The target is a nucleotidyltransferase domain-containing protein from Micrococcaceae.

Target sequence: MIQAAKGTDLFIEFLSQRIGLWPLSPLQVTLFGSAARGDMGNRSDIDLLFIIPDGASDDLYERIADLAVEAYGLTGNDVRPMTYEAAEVHVAPIFDSITSEGIHVYGDEGWLRRRLAGKTAA

Starting minibinder sequence: MDVDDDDEDEEDRREYREEKKRSRRRFLEILIRKLRKAIKEFESGDGDGDDEEDLRLIEVYLVIIRRVIVELLELEEEEEEQ

This is the structural model for those sequences.
Amino acid sequence: MIQAAKGTDLFIEFLSQRIGLWPLSPLQVTLFGSAARGDMGNRSDIDLLFIIPDGASDDLYERIADLAVEAYGLTGNDVRPMTYEAAEVHVAPIFDSITSEGIHVYGDEGWLRRRLAGKTAA
Amino acid sequence: MDVDDDDEDEEDRREYREEKKRSRRRFLEILIRKLRKAIKEFESGDGDGDDEEDLRLIEVYLVIIRRVIVELLELEEEEEEQ
Repeated sequence: MIQAAKGTDLFIEFLSQRIGLWPLSPLQVTLFGSAARGDMGNRSDIDLLFIIPDGASDDLYERIADLAVEAYGLTGNDVRPMTYEAAEVHVAPIFDSITSEGIHVYGDEGWLRRRLAGKTAA
Repeated sequence: MDVDDDDEDEEDRREYREEKKRSRRRFLEILIRKLRKAIKEFESGDGDGDDEEDLRLIEVYLVIIRRVIVELLELEEEEEEQ
């Protein structure tokens, strides 16, 4: 259905626009998991990776939670943020999956991949 | 034939589960803090004309918190079955 694919694009645009209003920006926000693979039928889970600056205040964590609550209210689907400060990002299977299958939402689309490559090459 | 590949797959699954649990615990901690704030706002009566909005927000936090707890319990059960 053309409308189902457009609904996903509209949701990504909503997230990006909301995040763009924040006083501090995440480094990268990426949709992953079953929602990124287009499998949103009877599954209601929306997985979102947030990579944020080191030493982020509680305010940024709370804004991420507020966004998840708002998105739940709009879609009826659970929104499950997965939040990492930049220094916490390391080579791990979950990040390989996200790099491979993720859909870009906000920020620097290449940040995660470059970070992982630097850790491997270093 | 390749034992190293089998060991890596099992470690990968364990690392996946650990990263999920860590992330969900962090999210849960923030939600609980926000729920406490919402309850205090409701109890103080600071939003006199907003009682319905206060209760609606509390209810949404409770729904999401319950689902996160269920997911954490499921991840713990999966780990123990290994």

Nothing here was measured in the lab: the structures and the effects on binding are all computational predictions.

## Variant 1: Y16->F + R33->Y

Introducing Y16->F + R33->Y into the binder leaves its predicted affinity about where it was. Both sites are on the binder's first helix. F16 still packs against target I94 but loses the tyrosine's contact with P93. Y33 rests against target E62, where the arginine formed salt bridges to both D58 and E62. Neither the hydroxyl at 16 nor the charge at 33 seems essential. The starting design remains the best design so far.

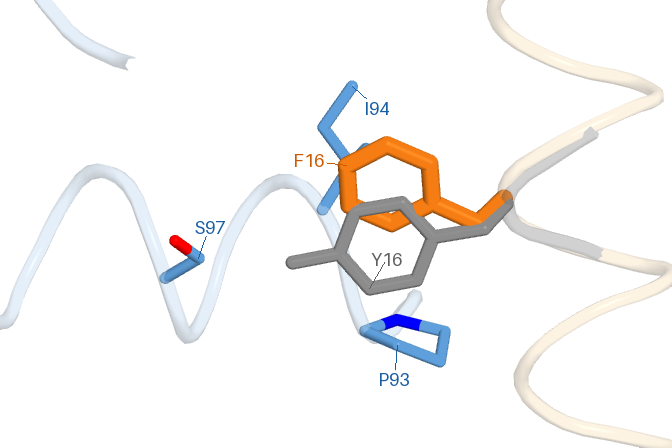
Y16->F beside target P93, I94 and S97, with the old side chain in gray, the new one in orange and target residues in blue. Each close-up shows one of several predicted models, with close polar atoms joined by dashes; only those that persist from model to model count as bonds in the text.

## Variant 2: K34->W + E71->R

Given K34->W + E71->R, the binder is expected to bind much worse. K34 on the first helix pairs with target E62 and D66, and E71 on the second pairs with target R80. The variant cannot be placed reliably on the target, so its contacts are unknown. Removing one complementary charge while reversing another is a plausible cause.

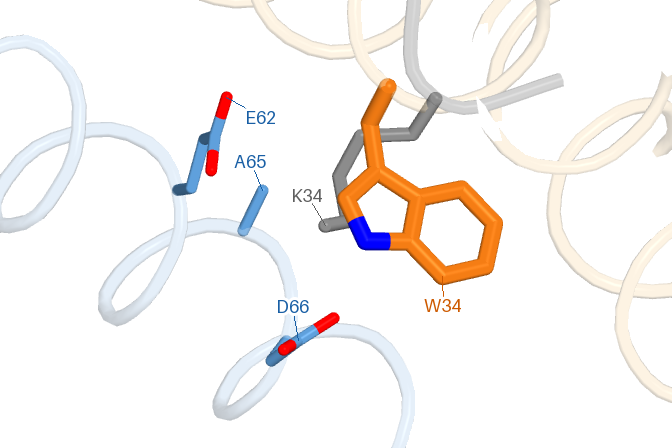
K34->W near target E62, A65 and D66.

## Variant 3: F27->Q + E71->Y

The F27->Q + E71->Y variant is predicted to be a far weaker binder than the best design so far. F27, on the first helix, covers a nonpolar patch formed by target A65, A68 and P81, of which the polar glutamine keeps only P81. Y71 still lies against target R80 but cannot form a salt bridge with it. Lost packing and lost charge pairing may both contribute.

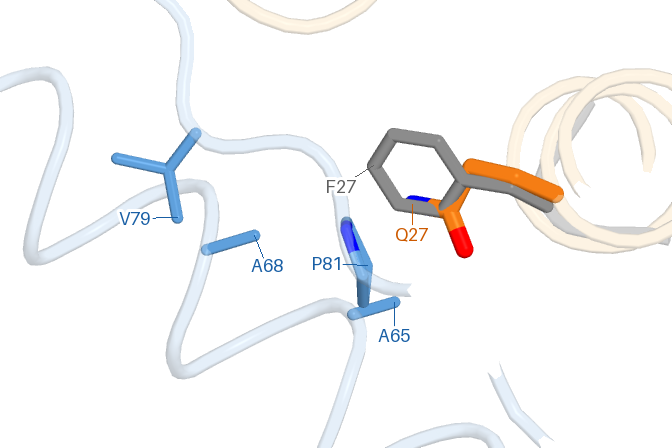
F27->Q with target A65, A68, V79 and P81.

## Variant 4: Y16->Q + R33->Q

Consider Y16->Q + R33->Q. Relative to the best design so far, computed affinity drops sharply. Q16 touches target P93 but no longer I94, and Q33 gives up the salt bridges to target D58 and E62 without finding another partner. Variant 1 lost those bridges at no clear cost, so suspicion falls on the missing hydrophobic contact with I94, although Q16 is not tested alone.

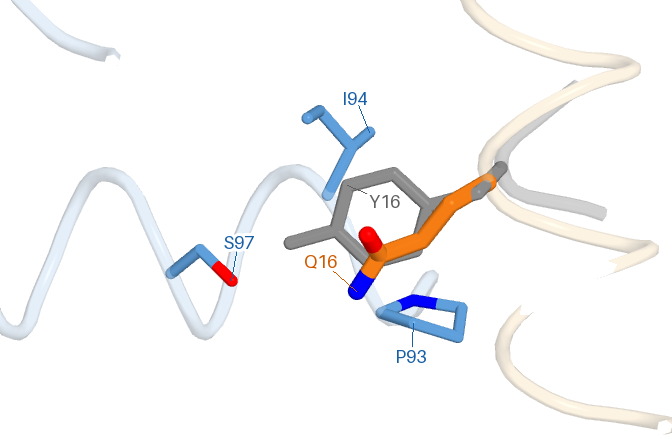
Y16->Q next to target P93, I94 and S97.

## Variant 5: E15->F + F27->I

Compared with the best design so far, E15->F + F27->I is predicted to bind much worse. E15 on the first helix originally lies against target P93, and F27 against target A65, A68 and P81. No dependable binding arrangement emerges for the variant. A short, branched isoleucine may fit that patch poorly, but the new ring at 15 could also be responsible.

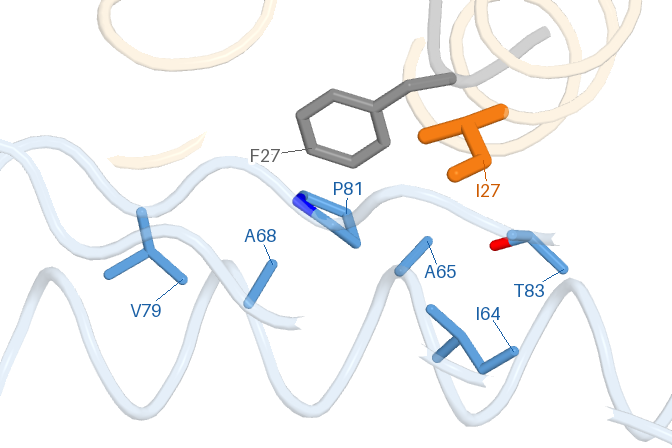
F27->I among target I64, A65, A68, V79, P81 and T83.

## Variant 6: S23->N + V68->R

With S23->N + V68->R, the modelled grip on the target tightens. On the first helix, N23 keeps the serine's packing against target M82, while its hydrogen bond moves from the target backbone at P81 to that at T83. On the second helix, V68 had no lasting contact, whereas the longer R68 forms a salt bridge to target D78 and packs against R80. That may outweigh having two positive charges close together, though either substitution could supply the gain. Both are carried forward in the new best design so far.

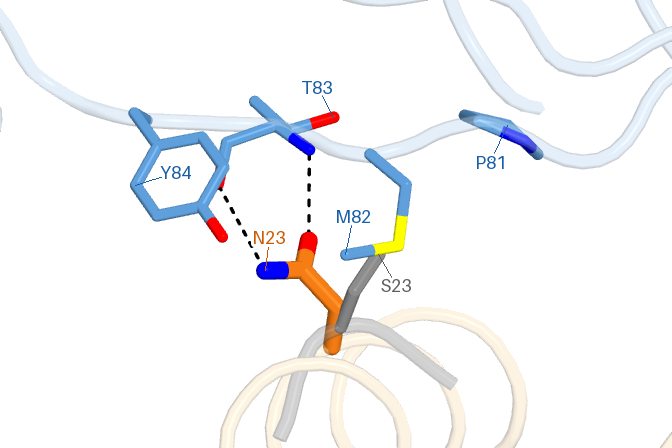
S23->N alongside target P81, M82, T83 and Y84.

## Variant 7: Y16->L + V60->I

Introducing Y16->L + V60->I keeps predicted affinity roughly level. L16 packs against target I94, as the tyrosine does in the best design so far, which suggests that a nonpolar side chain is enough here even without a ring. On the second helix, I60 meets target V69 and Y72 just as valine did, so its extra carbon finds no new partner. Neither substitution is kept.

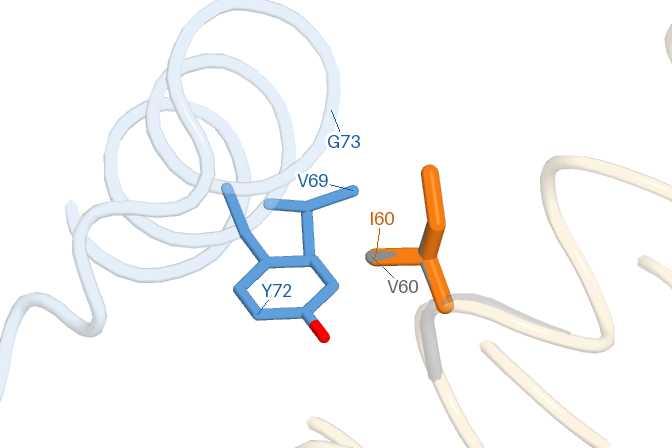
V60->I near target V69, Y72 and G73.

## Variant 8: F27->Y + R33->V

If the binder is given F27->Y + R33->V, it is expected to bind about as well as before. Y27 keeps an aromatic ring against target A65 and P81, though it loses A68. V33 only grazes target E62, in place of salt bridges to D58 and E62. Again the charge at 33 looks dispensable, and tyrosine seems a workable stand-in at 27. The best design so far is unchanged.

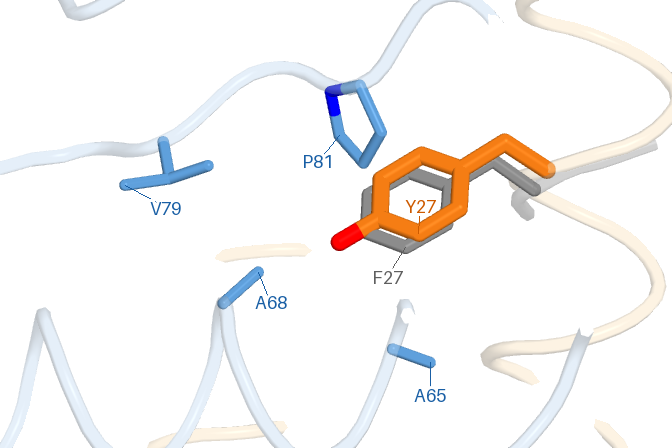
F27->Y with target A65, A68, V79 and P81.

## Variant 9: E15->M + Y61->A

In the predictions, E15->M + Y61->A looks like neither a better nor a worse binder than the best design so far. M15 packs against target P93 as the glutamate did. Trimming binder Y61 on the second helix removes its contact with target V69. That ring may contribute little, or new contacts may compensate, including a salt bridge from binder R67 to target D45. The pair is not carried forward.

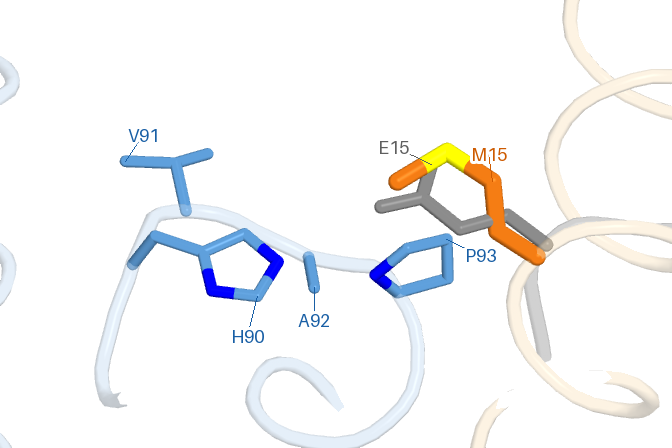
E15->M beside target H90, V91, A92 and P93.

## Variant 10: R67->K + R68->V

Take R67->K + R68->V. Expected affinity is lower than for the best design so far. Both arginines on the second helix form salt bridges to target D78. K67 packs against target Y72 and D78 without a bridge, and V68 makes no stable contact. Losing both charge pairs with D78 is a likely explanation. Since N23 is still present, this fits a useful role for R68, but the change at 67 prevents a clean attribution.

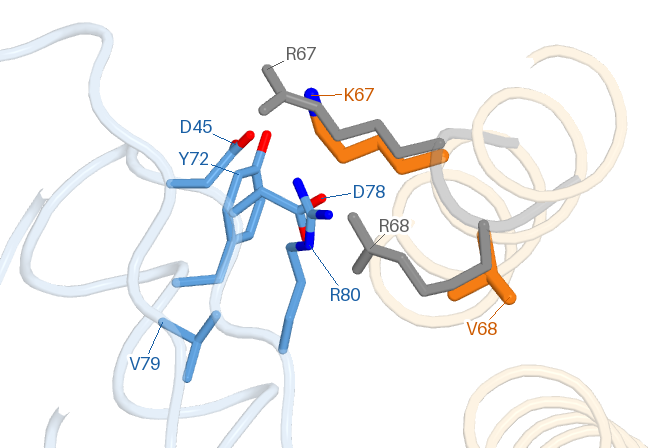
R67->K + R68->V with target D45, Y72, D78, V79 and R80.

## Variant 11: F27->W + K34->Q

Relative to the best design so far, F27->W + K34->Q is predicted to bind worse. The larger W27 keeps target A65 and P81, loses A68, and reaches target Y61, I64 and T83, with a hydrogen bond to the last. Q34 still touches target E62 but loses the salt bridges to E62 and D66. Nearby binder residues R26, I30 and R33 also shed contacts. The tryptophan's wider reach may disturb its neighbors, or may simply fail to offset the lost lysine.

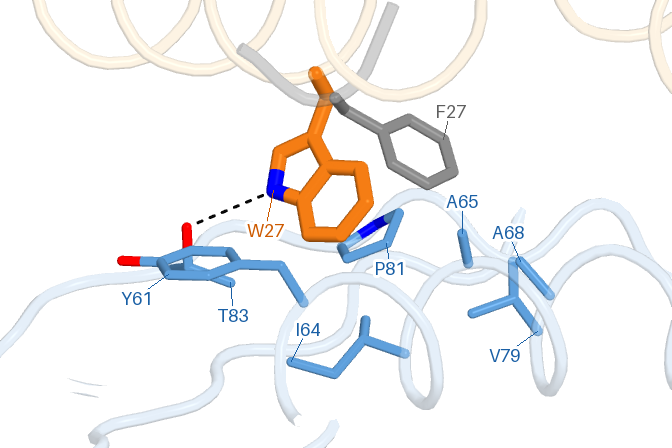
F27->W among target Y61, I64, A65, A68, P81 and T83.

## Variant 12: F27->L + E71->K

The predicted grip of the F27->L + E71->K variant loosens greatly. Leucine removes the flat ring that lay on target A65, A68 and P81, and lysine puts a positive charge where E71 paired with target R80. The modelled complex is too uncertain to show new contacts. Repulsion from R80 would fit both this result and variant 2, though each carries a second substitution.

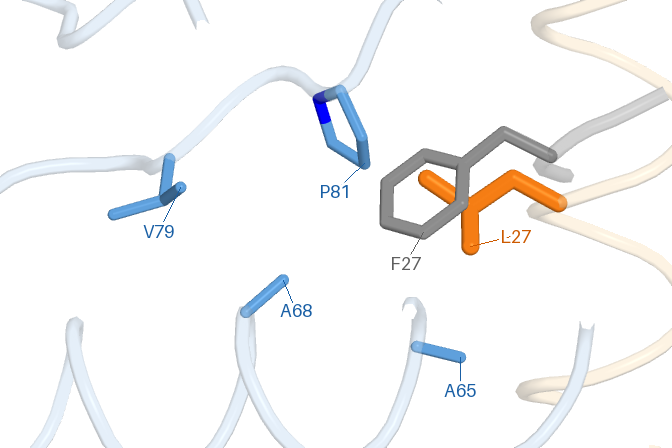
F27->L near target A65, A68, V79 and P81.

## Variant 13: Y61->F + R67->W

Introducing Y61->F + R67->W into the binder lowers its computed affinity by a wide margin. Binder Y61 had packed against target V69 and R67 had paired with target D78, but the variant has no trustworthy placement to compare. Because even alanine was tolerated at 61 in variant 9, the bulky, uncharged tryptophan at 67 is the likelier problem.

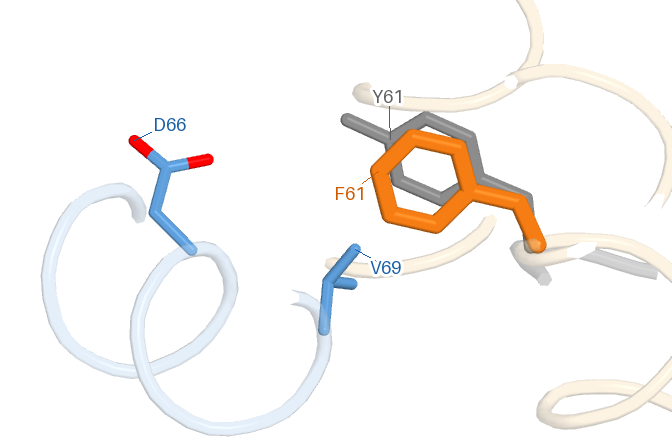
Y61->F near target D66 and V69, with the variant overlaid on the earlier design's pose.

## Variant 14: D12->F + K34->Y

A binder given D12->F + K34->Y is expected to bind far more weakly. F12, on the first helix, packs against target P93 just as the aspartate did. Y34 stays against target E62 but cannot replace the salt bridges to E62 and D66, and binder I30 and R33 lose their hold on E62 as well. Together with variants 2 and 11, this suggests that the acidic face of this target helix prefers a positive charge at binder position 34.

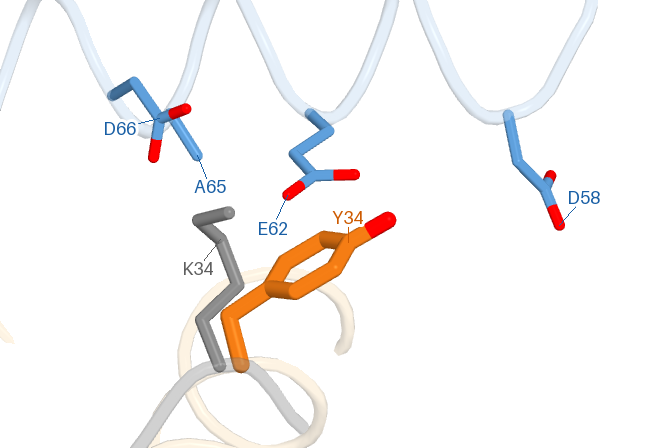
K34->Y with target D58, E62, A65 and D66.

## Variant 15: F27->A + D50->R

The F27->A + D50->R variant is modelled as a worse binder than the best design so far. A27 has no lasting contact with the patch of target A65, A68 and P81. Position 50, in a binder loop, does not steadily engage the target with either side chain, so the missing ring is the more direct explanation. The drop is milder than with isoleucine or leucine at 27, a reason not to blame those larger losses on ring removal alone.

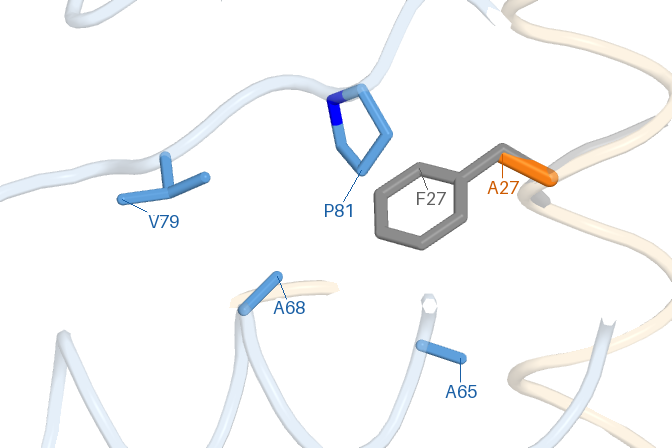
F27->A beside target A65, A68, V79 and P81.

## Variant 16: R26->N + E71->I

Now consider R26->N + E71->I. Predicted affinity falls below that of the best design so far. R26 on the first helix packs against target Y61 and forms a salt bridge to target E88, and the shorter, neutral asparagine does neither. I71 merely brushes target R80, with which the glutamate paired. Each substitution removes a charge pair, so the cost cannot be assigned to just one.

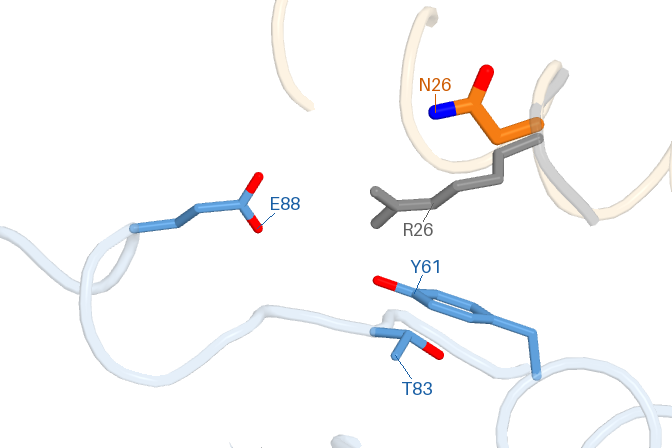
R26->N near target Y61, T83 and E88.

## Variant 17: R22->L + R68->S

Against the best design so far, R22->L + R68->S is predicted to bind less well. Position 22 on the first helix has no persistent target contact just before or after the change. S68 loses the arginine's salt bridge to target D78 and its packing against R80. As in variant 10, shortening 68 accompanies a decline, which supports a long, positive side chain there.

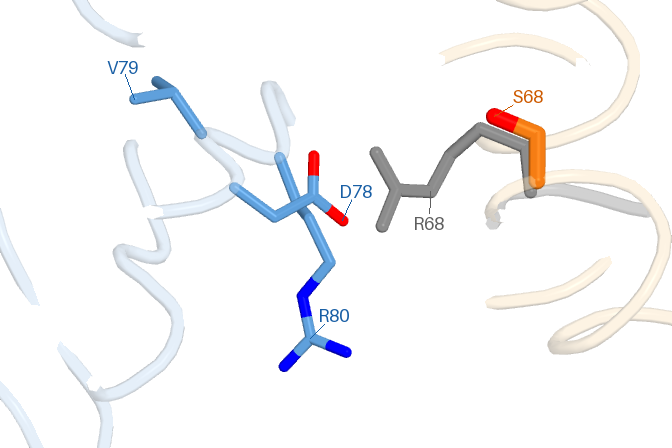
R68->S with target D78, V79 and R80.

## Variant 18: I32->Q + V63->I

With I32->Q + V63->I, the binder's grip on the target is predicted to tighten. Position 32 on the first helix makes no steady contact as either residue. I63 on the second helix packs against target Y72 as valine did, perhaps more fully. Elsewhere, binder Y16 and K20 gain packing against target M82 and binder E15 trades target P93 for a hydrogen bond to H90, while salt bridges from binder R33 to target D58 and binder K34 to target E62 disappear. The contacts at the substituted sites do not clearly explain the gain. Both substitutions are kept.

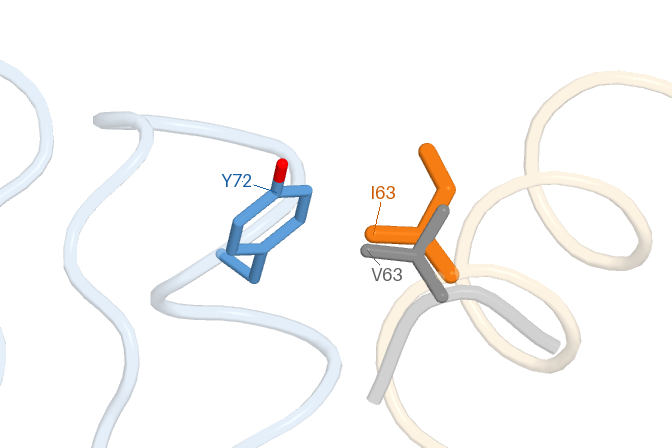
V63->I beside target Y72.

## The resulting design

Variant 18 is the best design overall. It carries S23->N + I32->Q + V63->I + V68->R and is predicted to bind far better than the starting design, with a confidently modelled interface.

Final sequence: MDVDDDDEDEEDRREYREEKKRNRRRFLEILQRKLRKAIKEFESGDGDGDDEEDLRLIEVYLIIIRRRIVELLELEEEEEEQ

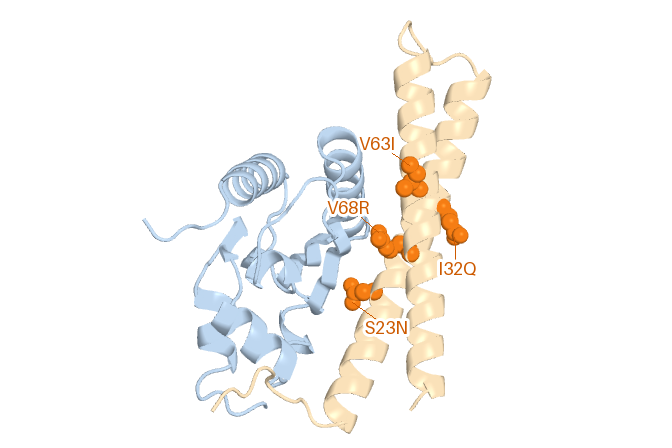
The whole final complex, with the target in pale blue, the binder in pale orange and the side chains that differ from the start as orange spheres.

## What this target wants from a binder

Substitutions always came in pairs, so preferences at single positions are inferences. On the binder's first helix, the predictions favor phenylalanine or tyrosine at 27, over target A65 and P81, and a hydrophobic side chain at 16 against target I94, where tyrosine, phenylalanine and leucine all serve. Around these they favor asparagine at 23 for the target backbone at T83, arginine at 26 against target Y61, and lysine at 34 facing target E62 and D66.

On the second helix, they favor aliphatic residues at binder positions 60, 63 and 64 around target V69 and Y72. Next comes a matched set of charges: arginines at 67 and 68 for target D78, and glutamate at 71 for target R80. Binder positions 15, 33 and 61 appear more forgiving, each accepting at least one quite different side chain.

The predictions argue against glutamine at 16, against small, polar, aliphatic or oversized replacements at 27, and against removing or reversing the charges at 26, 34, 67, 68 and 71. In particular, every variant that trades the charge at 34, 67 or 71 for an aromatic ring is predicted to bind much worse, even when the ring still touches the target.